User: Close to the C-terminal end of this target, a tryptophan on a β-strand faces the antibody. The target is an RlpA-like protein double-psi beta-barrel domain-containing protein from Agaricomycetes, possibly one domain of it.
Target sequence: MSSHFSHFTLQLIVPLAGLGACGIVNKDTDYIAAVSHLLFDNYPGYKGGNPNNNPMCGRKVTATYKGKSVTVALTDRCEGCAVTDLDFSPSAFNQLADFALGRLSGVTWVWN
The starting antibody Fv, heavy chain (HC) then light chain (LC), is
Starting design: VH: QVQLVQSGAEVKKPGASVKVSCKASGYTFTDRLMHWVRQAPGQGLEYMGWIIPLVNLTNYAQKFQGRVTMTRDTSISTVYMEVRRLRSDDTAVYYCATDEDVDFVWGQGTLVTVSS VL: DIVMTQSPSSLSASVGDRVTITCRASQNIYDDLHWYQHEPGKAPKLLIYAADDLQGGVTSRFSGSGSGTDFTLTISTLQPEDFATYYCLQSVTDISTFGGGTKVDIK

Predicted structure:
């Protein structure tokens, strides 16, 4: 439905303890992504304060790369991302391409 | 189908301002970015910046910081791009564009002529 | 903003020639480089995205290569309809930038 010229910078979202900006413990096996702080911080209905209260938290997007797609929930905030970047969990990344690539150009994504 | 329709051509004097509109149809207006690109006569394409209607966030190429303002009215699915303190070298065709897959869908362009 | 330097600014070639056009970025842009064809009176047409991926519906005479800072668009066998101006565009940062363009004239 909609798309962006976009690219992905891979950052692992699931460290030990795995707690993201949405207050959810993120795992490598979850289909999740972090969204740019530019989208997170300005999302309609978010007034600052506790990031767990951001209405973006849990919202789903579908990303497409060379005919492959994955649907992920947005659960974290990416400080180093460009505005349309997504940082995928390893399991979600692997649905699009080999995780070892680390970064994909030409990924598009749409809000669900 | 996605369609962007821009306001008509304008003739302005140096020092004035111009505001070009871009009305979107065929998609959910708040789901996509809107880009602005211009082309002066005999020159290349020049990226100006973007607005994200959903979050009302804008960003401008360094050349245009302080002179360009983008706004939107979600009730009529329209973005506006304003250039202030016009100079003769701002004479150009101004395009809005939105994303569709890996490509753009372009508006028809708006000629802005700045002459004394 | 990232500066994209495109070469040559213009060229003349004959139908059937192999044409190459280059873009150099002022910093690493990975493979976030796209090529457009622009004809007067028409919208720009995407040819190649992500450095080397051919857009659907685009003839395989067009190909792209490169990564990092140096990129090339190749037209393997120039045709009369390829008379146009070509632009590279980087999208690695929030603000995209076009190269200066390459006008291809038929000799």
């Amino acid at each position: 439905m909609s798309s962006h010229f976009s690219h992905f910078t891979l950052q692992l979202i699931v460290p030990l303890a795995g707690l993201g900006a949405c207050g959810i413990v993120n795992k490598d096996t979850d289909y999740i992504a972090a969204v740019s702080h530019l989208l997170f911080d300005n999302y309609p209905g978010y007034k600052g304060g506790n990031p767990n209260n951001n209405p973006m938290c849990g919202r789903k997007v579908t990303a497409t790369y060379k005919g492959k797609s994955v649907t992920v929930a947005l659960t974290d905030r990416c400080e180093g991302c460009a505005v349309t970047d997504l940082d995928f969990s390893p399991s979600a990344f692997n649905q699009l391409a080999d995780f070892a690539l680390g970064r994909l150009s030409g990924v598009t994504w749409v809000w669900n | 189908q996605v369609q962007l329709v821009q306001s008509g051509a304008e003739v302005k004097k140096p020092g004035a301002s111009v505001k070009v509109s871009c009305k979107a149809s065929g998609y959910t207006f708040t789901d996509r970015l809107m880009h602005w690109v211009r082309q002066a006569p005999g020159q290349g394409l020049e990226y100006m910046g973007w607005i994200i209607p959903l979050v009302n966030l804008t960003n401008y190429a360094q050349k245009f910081q302080g002179r360009v303002t983008m706004t939107r009215d979600t009730s009529i699915s329209t973005v506006y791009m304003e250039v202030r303190r016009l100079r003769s070298d701002d004479t150009a065709v101004y395009y809005c564009a939105t994303d569709e897959d890996v490509d753009f869908v372009w508006g028809q362009g708006t000629l802005v002529t700045v002459s004394s | 903003d990232i500066v994209m330097t495109q070469s040559p600014s213009s060229l003349s070639a004959s139908v059937g020639d192999r044409v190459t056009i280059t873009c150099r970025a002022s910093q690493n842009i990975y493979d976030d480089l796209h090529w457009y064809q622009h004809e007067p009176g028409k919208a720009p047409k995407l040819l190649i995205y992500a450095a080397d991926d051919l857009q659907g519906g685009v003839t395989s005479r067009f190909s792209g290569s490169g990564s990092g800072t140096d990129f090339t668009l190749t037209i393997s066998t120039l045709q009369p309809e390829d008379f146009a101006t070509y632009y590279c565009l980087q999208s690695v940062t929030d603000i995209s930038t076009f190269g200066g363009g390459t006008k291809v004239d038929i000799k």
What does the antibody do around that tryptophan, W111?

Model: Two HC side chains pack on target W111: D31 in CDR-H1 and L54 in CDR-H2. L54 also covers target P44, and its neighbours V55 and L57 rest on target N42 and L38. The LC side is more polar. D32 in CDR-L1 pairs with the positive charge of target R103, and D53 in CDR-L2 does the same with target K66. Numbering runs sequentially along each chain. Everything here, structures and outcomes alike, comes from a computer model's predictions, and no experiment has tested it.

User: Take the first variant: HC D31S with LC Y30→F and D32→E. By HC D31S I mean D31→S. How does it compare with the starting design as the baseline?

Model: It is expected to be a far weaker binder, so the baseline stays. LC F30 still packs on target R103, as Y30 does. LC E32 keeps the salt bridge to R103 but loses the hydrogen bonds D32 makes to target H7 and S105. HC S31 has only a slight touch on target W111, and the whole pose shifts. One inference is that glutamate, with the same charge on a longer side chain, doesn't fit this spot as aspartate does.

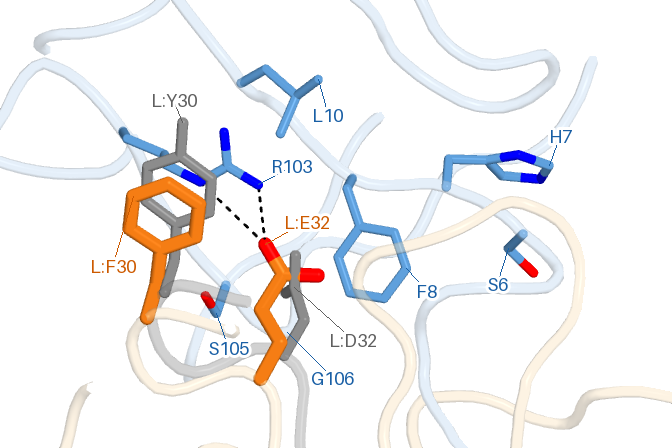
LC D32→E and Y30→F near target H7, R103 and S105, with the old side chains gray, the new ones orange and the target's residues blue. Throughout, dashed lines are the polar contacts of just the one model drawn; only those that persist from model to model count as bonds in the text.

User: Next, HC L54→K + V102→F with LC V92→K. L54 is the CDR-H2 residue on W111; the other two sit in CDR-H3 and CDR-L3.

Model: This variant comes out far behind in the prediction, and the baseline is unchanged. L54 packs on target P44 and W111, while V102 and V92 make only light contacts. With the mutations in, the model can't settle on a placement, so there are no new contacts to read. A charged lysine in place of a greasy leucine over proline and tryptophan may be part of the trouble, but the three changes can't be separated.

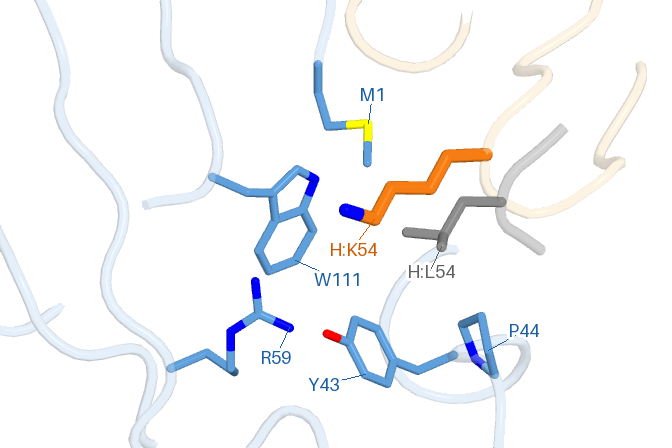
HC L54→K near target Y43, P44 and W111.

User: What about two LC changes to serine, Y30→S + V92→S?

Model: The prediction puts it behind the baseline, which stands. Y30, in CDR-L1, packs on target R103, and S30 only grazes it. V92, in CDR-L3, has slight contacts with target H7, A82 and R103, of which S92 keeps only the one to R103. Serine probably offers too little surface to replace the tyrosine ring against the arginine.

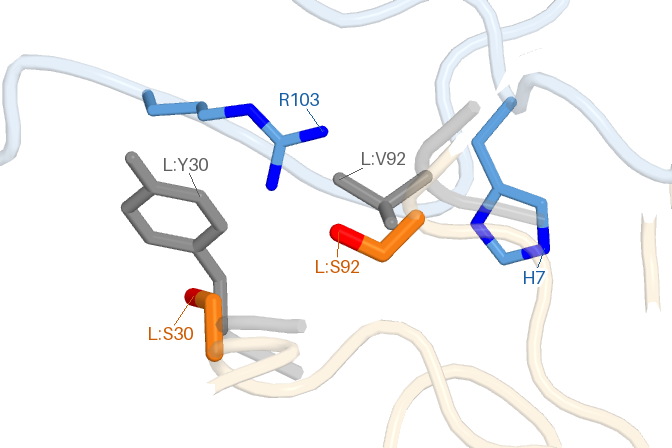
LC V92→S and Y30→S beside target H7 and R103.

User: And HC D31→P + R32→W, both in CDR-H1, together with LC Y30→R?

Model: A far weaker binder is expected, and the baseline holds. Before the change, HC D31 packs on target W111 and HC R32 on target S2; neither P31 nor W32 keeps a steady contact. LC R30 still packs on target R103, but that sets two positive charges side by side, a likely penalty. LC Y49 gains packing on target G106 as the pose shifts, which evidently doesn't make up the difference.

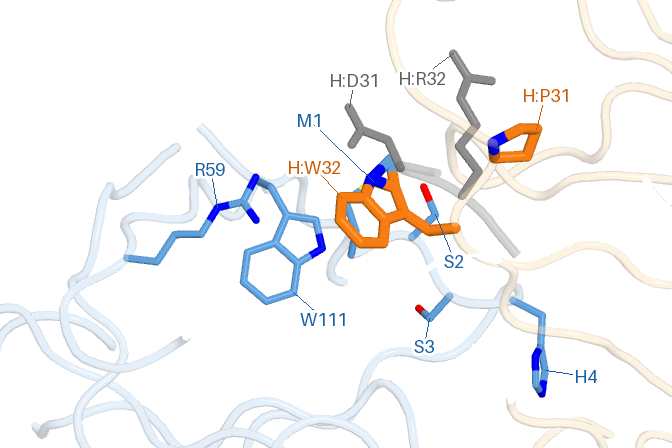
HC R32→W and D31→P near target S2, S3 and W111.

User: Now HC R32→K + E100→D with LC D94→F.

Model: Again the variant falls far behind in the prediction, and the baseline stays. The model finds no placement it trusts. What is at stake is clearest at LC D94 in CDR-L3, which packs on target A82 and V83 and whose side chain hydrogen-bonds to the backbone of V83. Phenylalanine can't make that hydrogen bond, which may matter here. HC R32 packs on target S2, and E100 has only a slight contact with target S3.

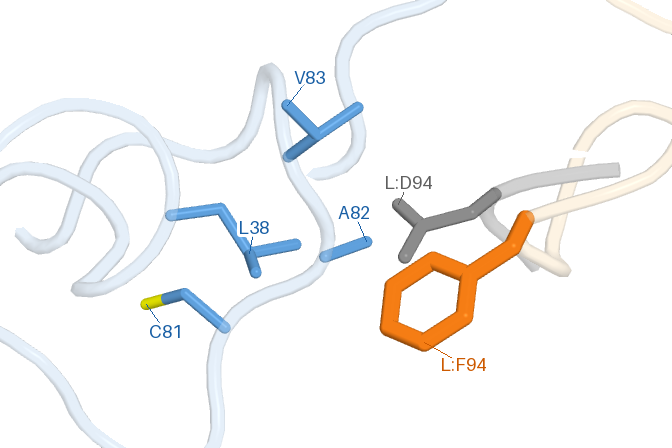
LC D94→F near target A82 and V83.

User: Suppose HC R32→K comes instead with V55→M in CDR-H2 and D99→S in CDR-H3.

Model: This one is expected to be a stronger binder, and it becomes the new baseline. K32 loses the steady contact with target S2. M55 reaches further than V55 did, packing on target L39 and Y43 as well as N42, and HC L57 now touches N42 too. S99 moves from target S3 to H4. The longer, flexible methionine plausibly covers more of this mostly greasy patch, though the variant doesn't show which mutation matters most.

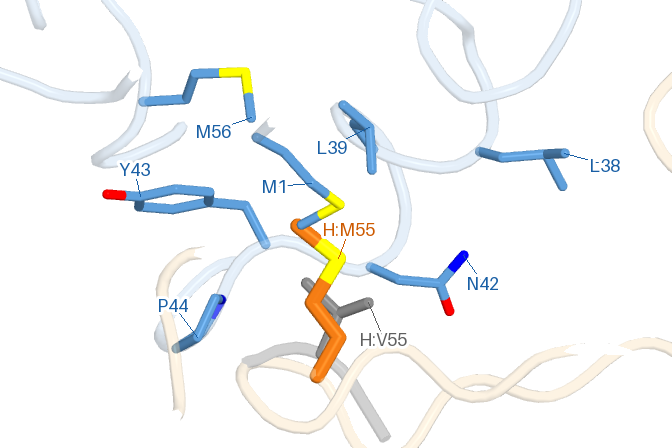
HC V55→M near target L39, N42 and Y43.

User: From that baseline, three LC changes: D32→G, Y49→F and S91→L.

Model: The variant comes out behind, so the baseline with K32, M55 and S99 carries on. D32 had a salt bridge with target R103 and hydrogen bonds to target H7 and S105; G32 is left with a faint touch on S105. F49 keeps the light contact Y49 had with target G106, and L91 still brushes H7 but no longer F5. HC V102 gains packing on G106. Losing the negative charge opposite R103 is the likeliest cost.

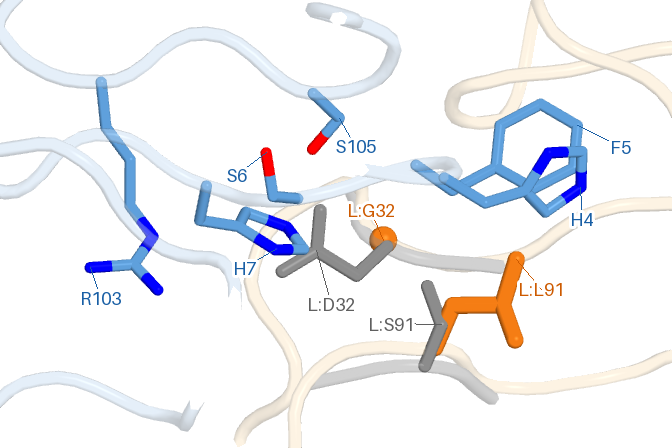
LC D32→G and S91→L near target F5, H7, R103 and S105.

User: How about HC L33→D + L54→K + V102→F?

Model: It is predicted to bind far more weakly, and the baseline remains. No reliable pose comes back, so only the old contacts can be discussed. L33, in CDR-H1, packs on target T84, L54 packs on target P44, and V102 lightly touches target G106 and T108. Two greasy side chains become charged ones, and burying those charges without a partner is a plausible problem.

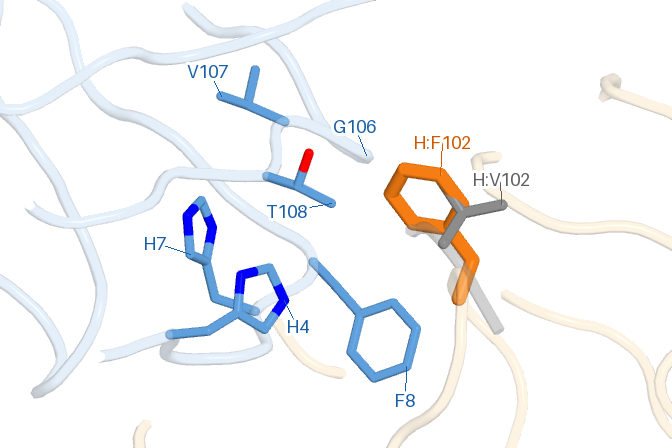
HC V102→F near target F8, G106 and T108.

User: Two neighbours in CDR-H1 next: HC K32→N + L33→M.

Model: In the prediction this variant moves ahead, and it is the new baseline. K32 had no steady contact, whereas the side chain of N32 hydrogen-bonds to the backbone of target H4. M33 leaves target T84 and packs on target F5. With a shift in pose, the side chain of HC S99 hydrogen-bonds to the backbone of target S6, and LC Y49 packs on target G106, while HC L57 lets go of N42. A short polar side chain seems to suit the exposed backbone at H4, but the two mutations aren't tested apart.

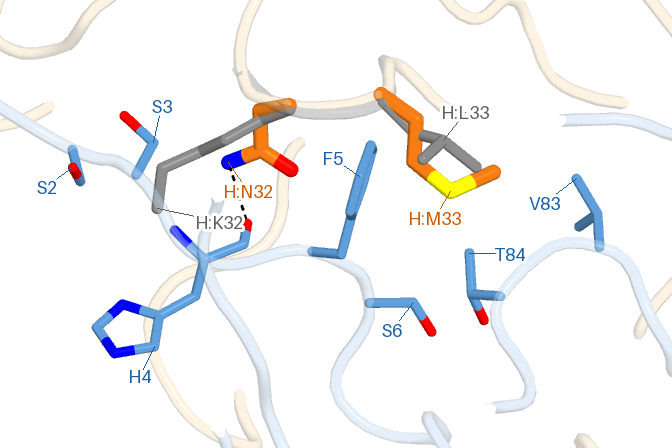
HC L33→M and K32→N near target H4, F5 and T84.

User: Then three changes in CDR-H3: HC D101→N + V102→L + F104→Y.

Model: A weaker binder is expected, and the baseline keeps N32, M33, M55 and S99. N101 repeats the slight contacts of D101 with target H4, S6 and T108. L102 actually packs on target F8, G106 and T108, where V102 only brushed its neighbours. Y104 loosens its hold on target H7, on which F104 packs. That loss may outweigh the gain, perhaps because the added hydroxyl is unwelcome there.

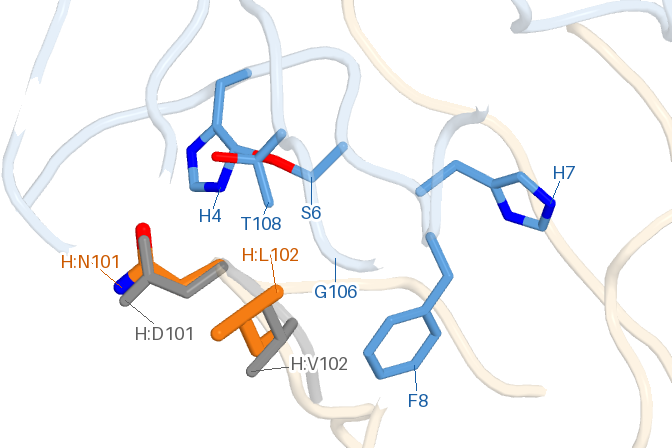
HC V102→L and D101→N near target F8, G106 and T108.

User: What if HC V102 becomes proline and LC Y49 becomes glycine?

Model: That pair also trails the baseline in the prediction, so nothing is carried forward. P102 loses the light contacts V102 had with target H7, G106 and T108, and G49 loses the packing of Y49 on G106. HC D101 picks up packing on T108, but HC S99 no longer packs on or hydrogen-bonds to target S6. Glycine has no side chain to cover G106, which fits the drop.

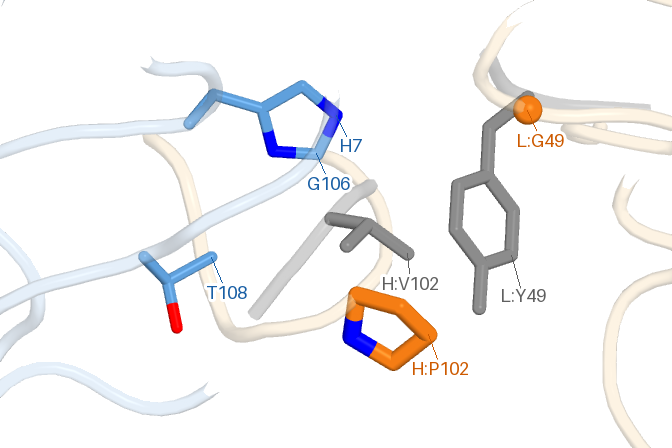
HC V102→P and LC Y49→G near target H7, G106 and T108.

User: Next is HC G26→S + S99→G with LC D31→P.

Model: The outcome is a far weaker predicted binder, and the baseline is kept. S99 packs on target F5 and S6 and hydrogen-bonds to the backbone of S6 through its side chain; G99, having none, just grazes target H4. LC P31 packs on target S105 but gives up the hydrogen bond D31 made to it. HC S26 loses a faint contact with target M1. The pose shifts, and LC Y30 and Y49 come away from target R103 and G106. The missing serine side chain is one likely cause among several.

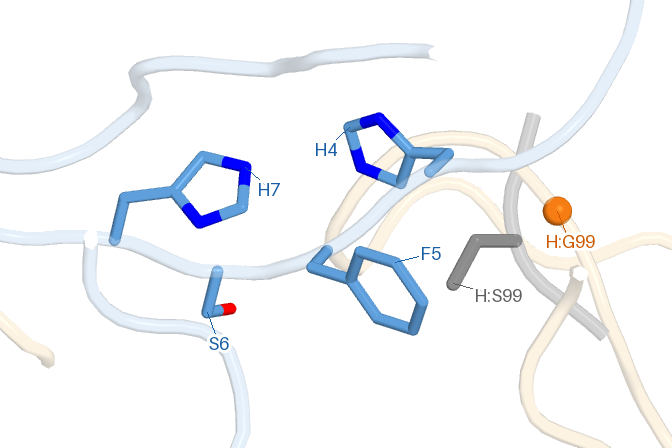
HC S99→G near target H4, F5 and S6.

User: Back to CDR-H2, with HC L54→Y + L57→Q.

Model: Far behind, according to the prediction, so the baseline doesn't change. L54 packs on target P44 and L57 on target L38, and with both replaced the model can't place the antibody with confidence. Glutamine is polar and probably a poor partner for a leucine. The share owed to tyrosine at 54 can't be told from this pair.

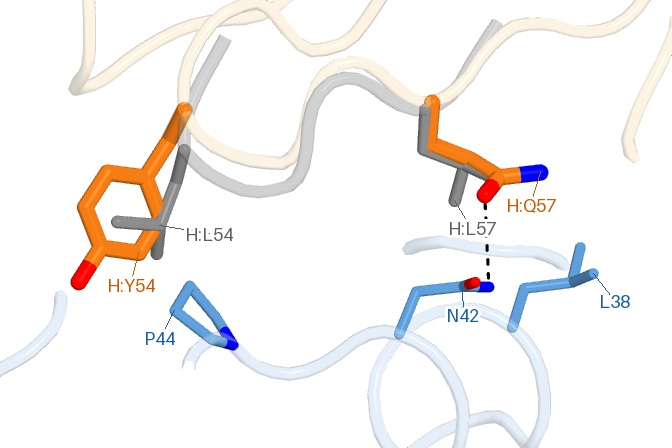
HC L54→Y and L57→Q near target L38, N42 and P44.

User: And HC L57→I + S99→W with LC H34→Y?

Model: This variant is expected to bind less well than the baseline, which stays. I57 packs on target L38 and N42, so that contact survives. W99 packs on target S6 and H7 but loses the hydrogen bond to S6's backbone and the packing on F5. LC Y34 hydrogen-bonds to target H7, where H34 packs on it. Elsewhere, LC D32 loses its salt bridge with target R103. Tryptophan's bulk may be too much for a spot that holds serine.

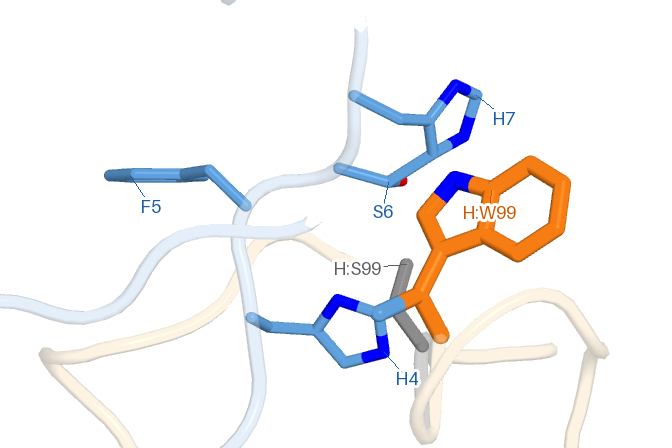
HC S99→W near target F5, S6 and H7.

User: Try HC Y27→V + L57→K + D101→E.

Model: The prediction places it far behind, and the baseline holds. K57 still packs on target L38, V27 loses a slight contact with target S3, and E101 keeps faint touches on S6 and T108 but not H4. LC D94 no longer packs on target A82. These are small changes for so large a drop, and the contacts don't fully explain it. A lysine charge against a leucine is a reasonable suspect.

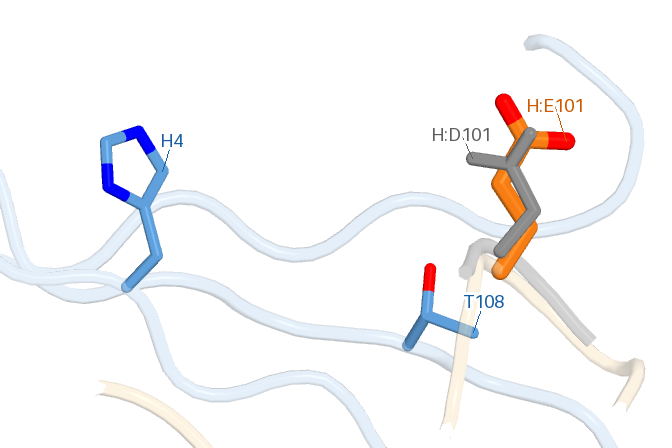
HC D101→E near target H4 and T108.

User: Now two neighbours in CDR-L1, LC Y30→F + D31→L.

Model: It comes out level with the baseline, which is therefore kept. F30 packs on target R103 just as Y30 does, so the ring seems to matter more than its hydroxyl. L31 gives up the hydrogen bond of D31 to target S105 and keeps only a light touch, with no clear predicted penalty for the pair.

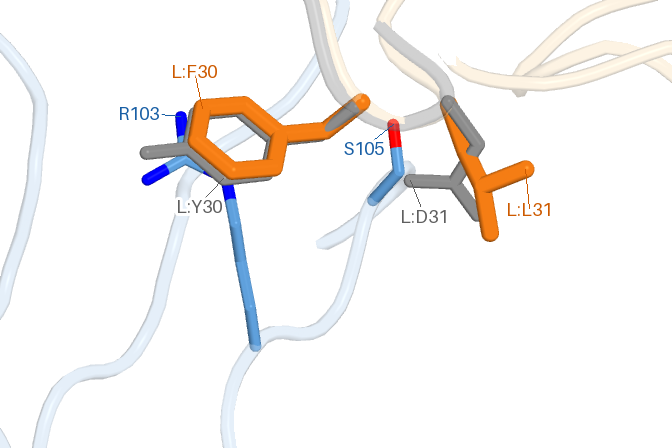
LC Y30→F and D31→L near target R103 and S105.

User: And HC L54→R + L57→E + F104→N?

Model: A far weaker binder is predicted, and the baseline is unchanged. The model again reaches no dependable pose. The three original side chains pack on target P44, L38 and H7 in turn. Replacing them with two charged groups and a polar one probably strips out greasy contact that this face relies on.

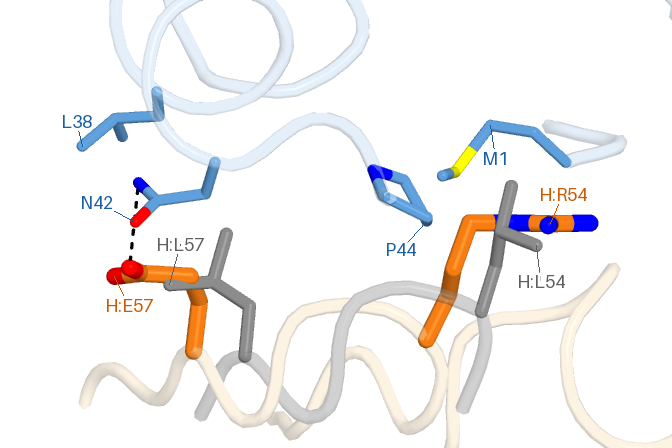
HC L54→R and L57→E near target L38, N42 and P44.

User: That is every variant. Where does the baseline end up?

Model: The best design is the one set by HC K32→N + L33→M. It differs from the start at four HC positions, R32→N, L33→M, V55→M and D99→S, and is predicted to be a far stronger binder than the starting design.
Final design: VH: QVQLVQSGAEVKKPGASVKVSCKASGYTFTDNMMHWVRQAPGQGLEYMGWIIPLMNLTNYAQKFQGRVTMTRDTSISTVYMEVRRLRSDDTAVYYCATSEDVDFVWGQGTLVTVSS VL: DIVMTQSPSSLSASVGDRVTITCRASQNIYDDLHWYQHEPGKAPKLLIYAADDLQGGVTSRFSGSGSGTDFTLTISTLQPEDFATYYCLQSVTDISTFGGGTKVDIK

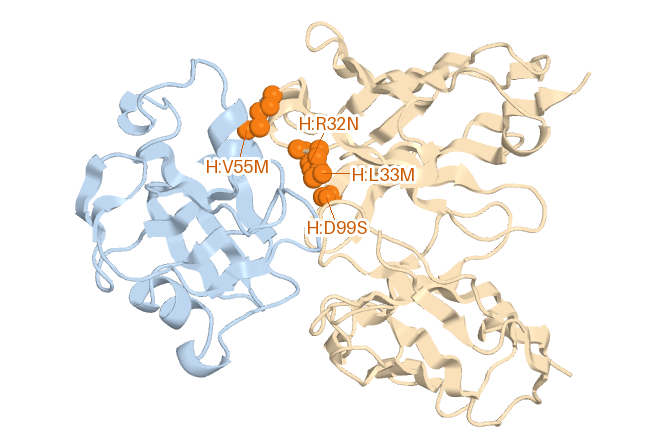
The whole final complex, with the target pale blue, the binder pale orange and the side chains that differ from the start as orange spheres.

User: So what does this target want from a binder?

Model: The predictions favor a greasy HC face and a more polar LC face. In CDR-H2, keep leucine at 54 over target P44 and a greasy residue at 57 over L38. Every variant with a charged or polar residue at 57, or with lysine, arginine or tyrosine at 54, falls far behind, though always alongside other changes. Methionine at 55 is favored for its reach across L39, N42 and Y43.

In CDR-H1, asparagine at 32 suits the backbone of H4, and methionine at 33 suits F5. In CDR-H3, serine at 99 fits beside S6, while glycine and tryptophan there both appear in weaker variants. Phenylalanine at 104 looks like the safer partner for H7.

On the LC, position 32 favors aspartate facing R103 and S105; glutamate and glycine both come with losses. Position 30 wants an aromatic ring on R103, not serine or a second arginine. Aspartate at 94 is worth keeping for V83, and D53 pairs with K66, though no variant tests D53. The hydrogen bond from D31 to S105 looks less essential, since leucine there, paired with F30, costs nothing clear.

What to avoid, then, is charge over the L38 and P44 patch, and the loss of negative charge opposite R103. No mutation was tried alone, so these are leanings of the model, not settled rules.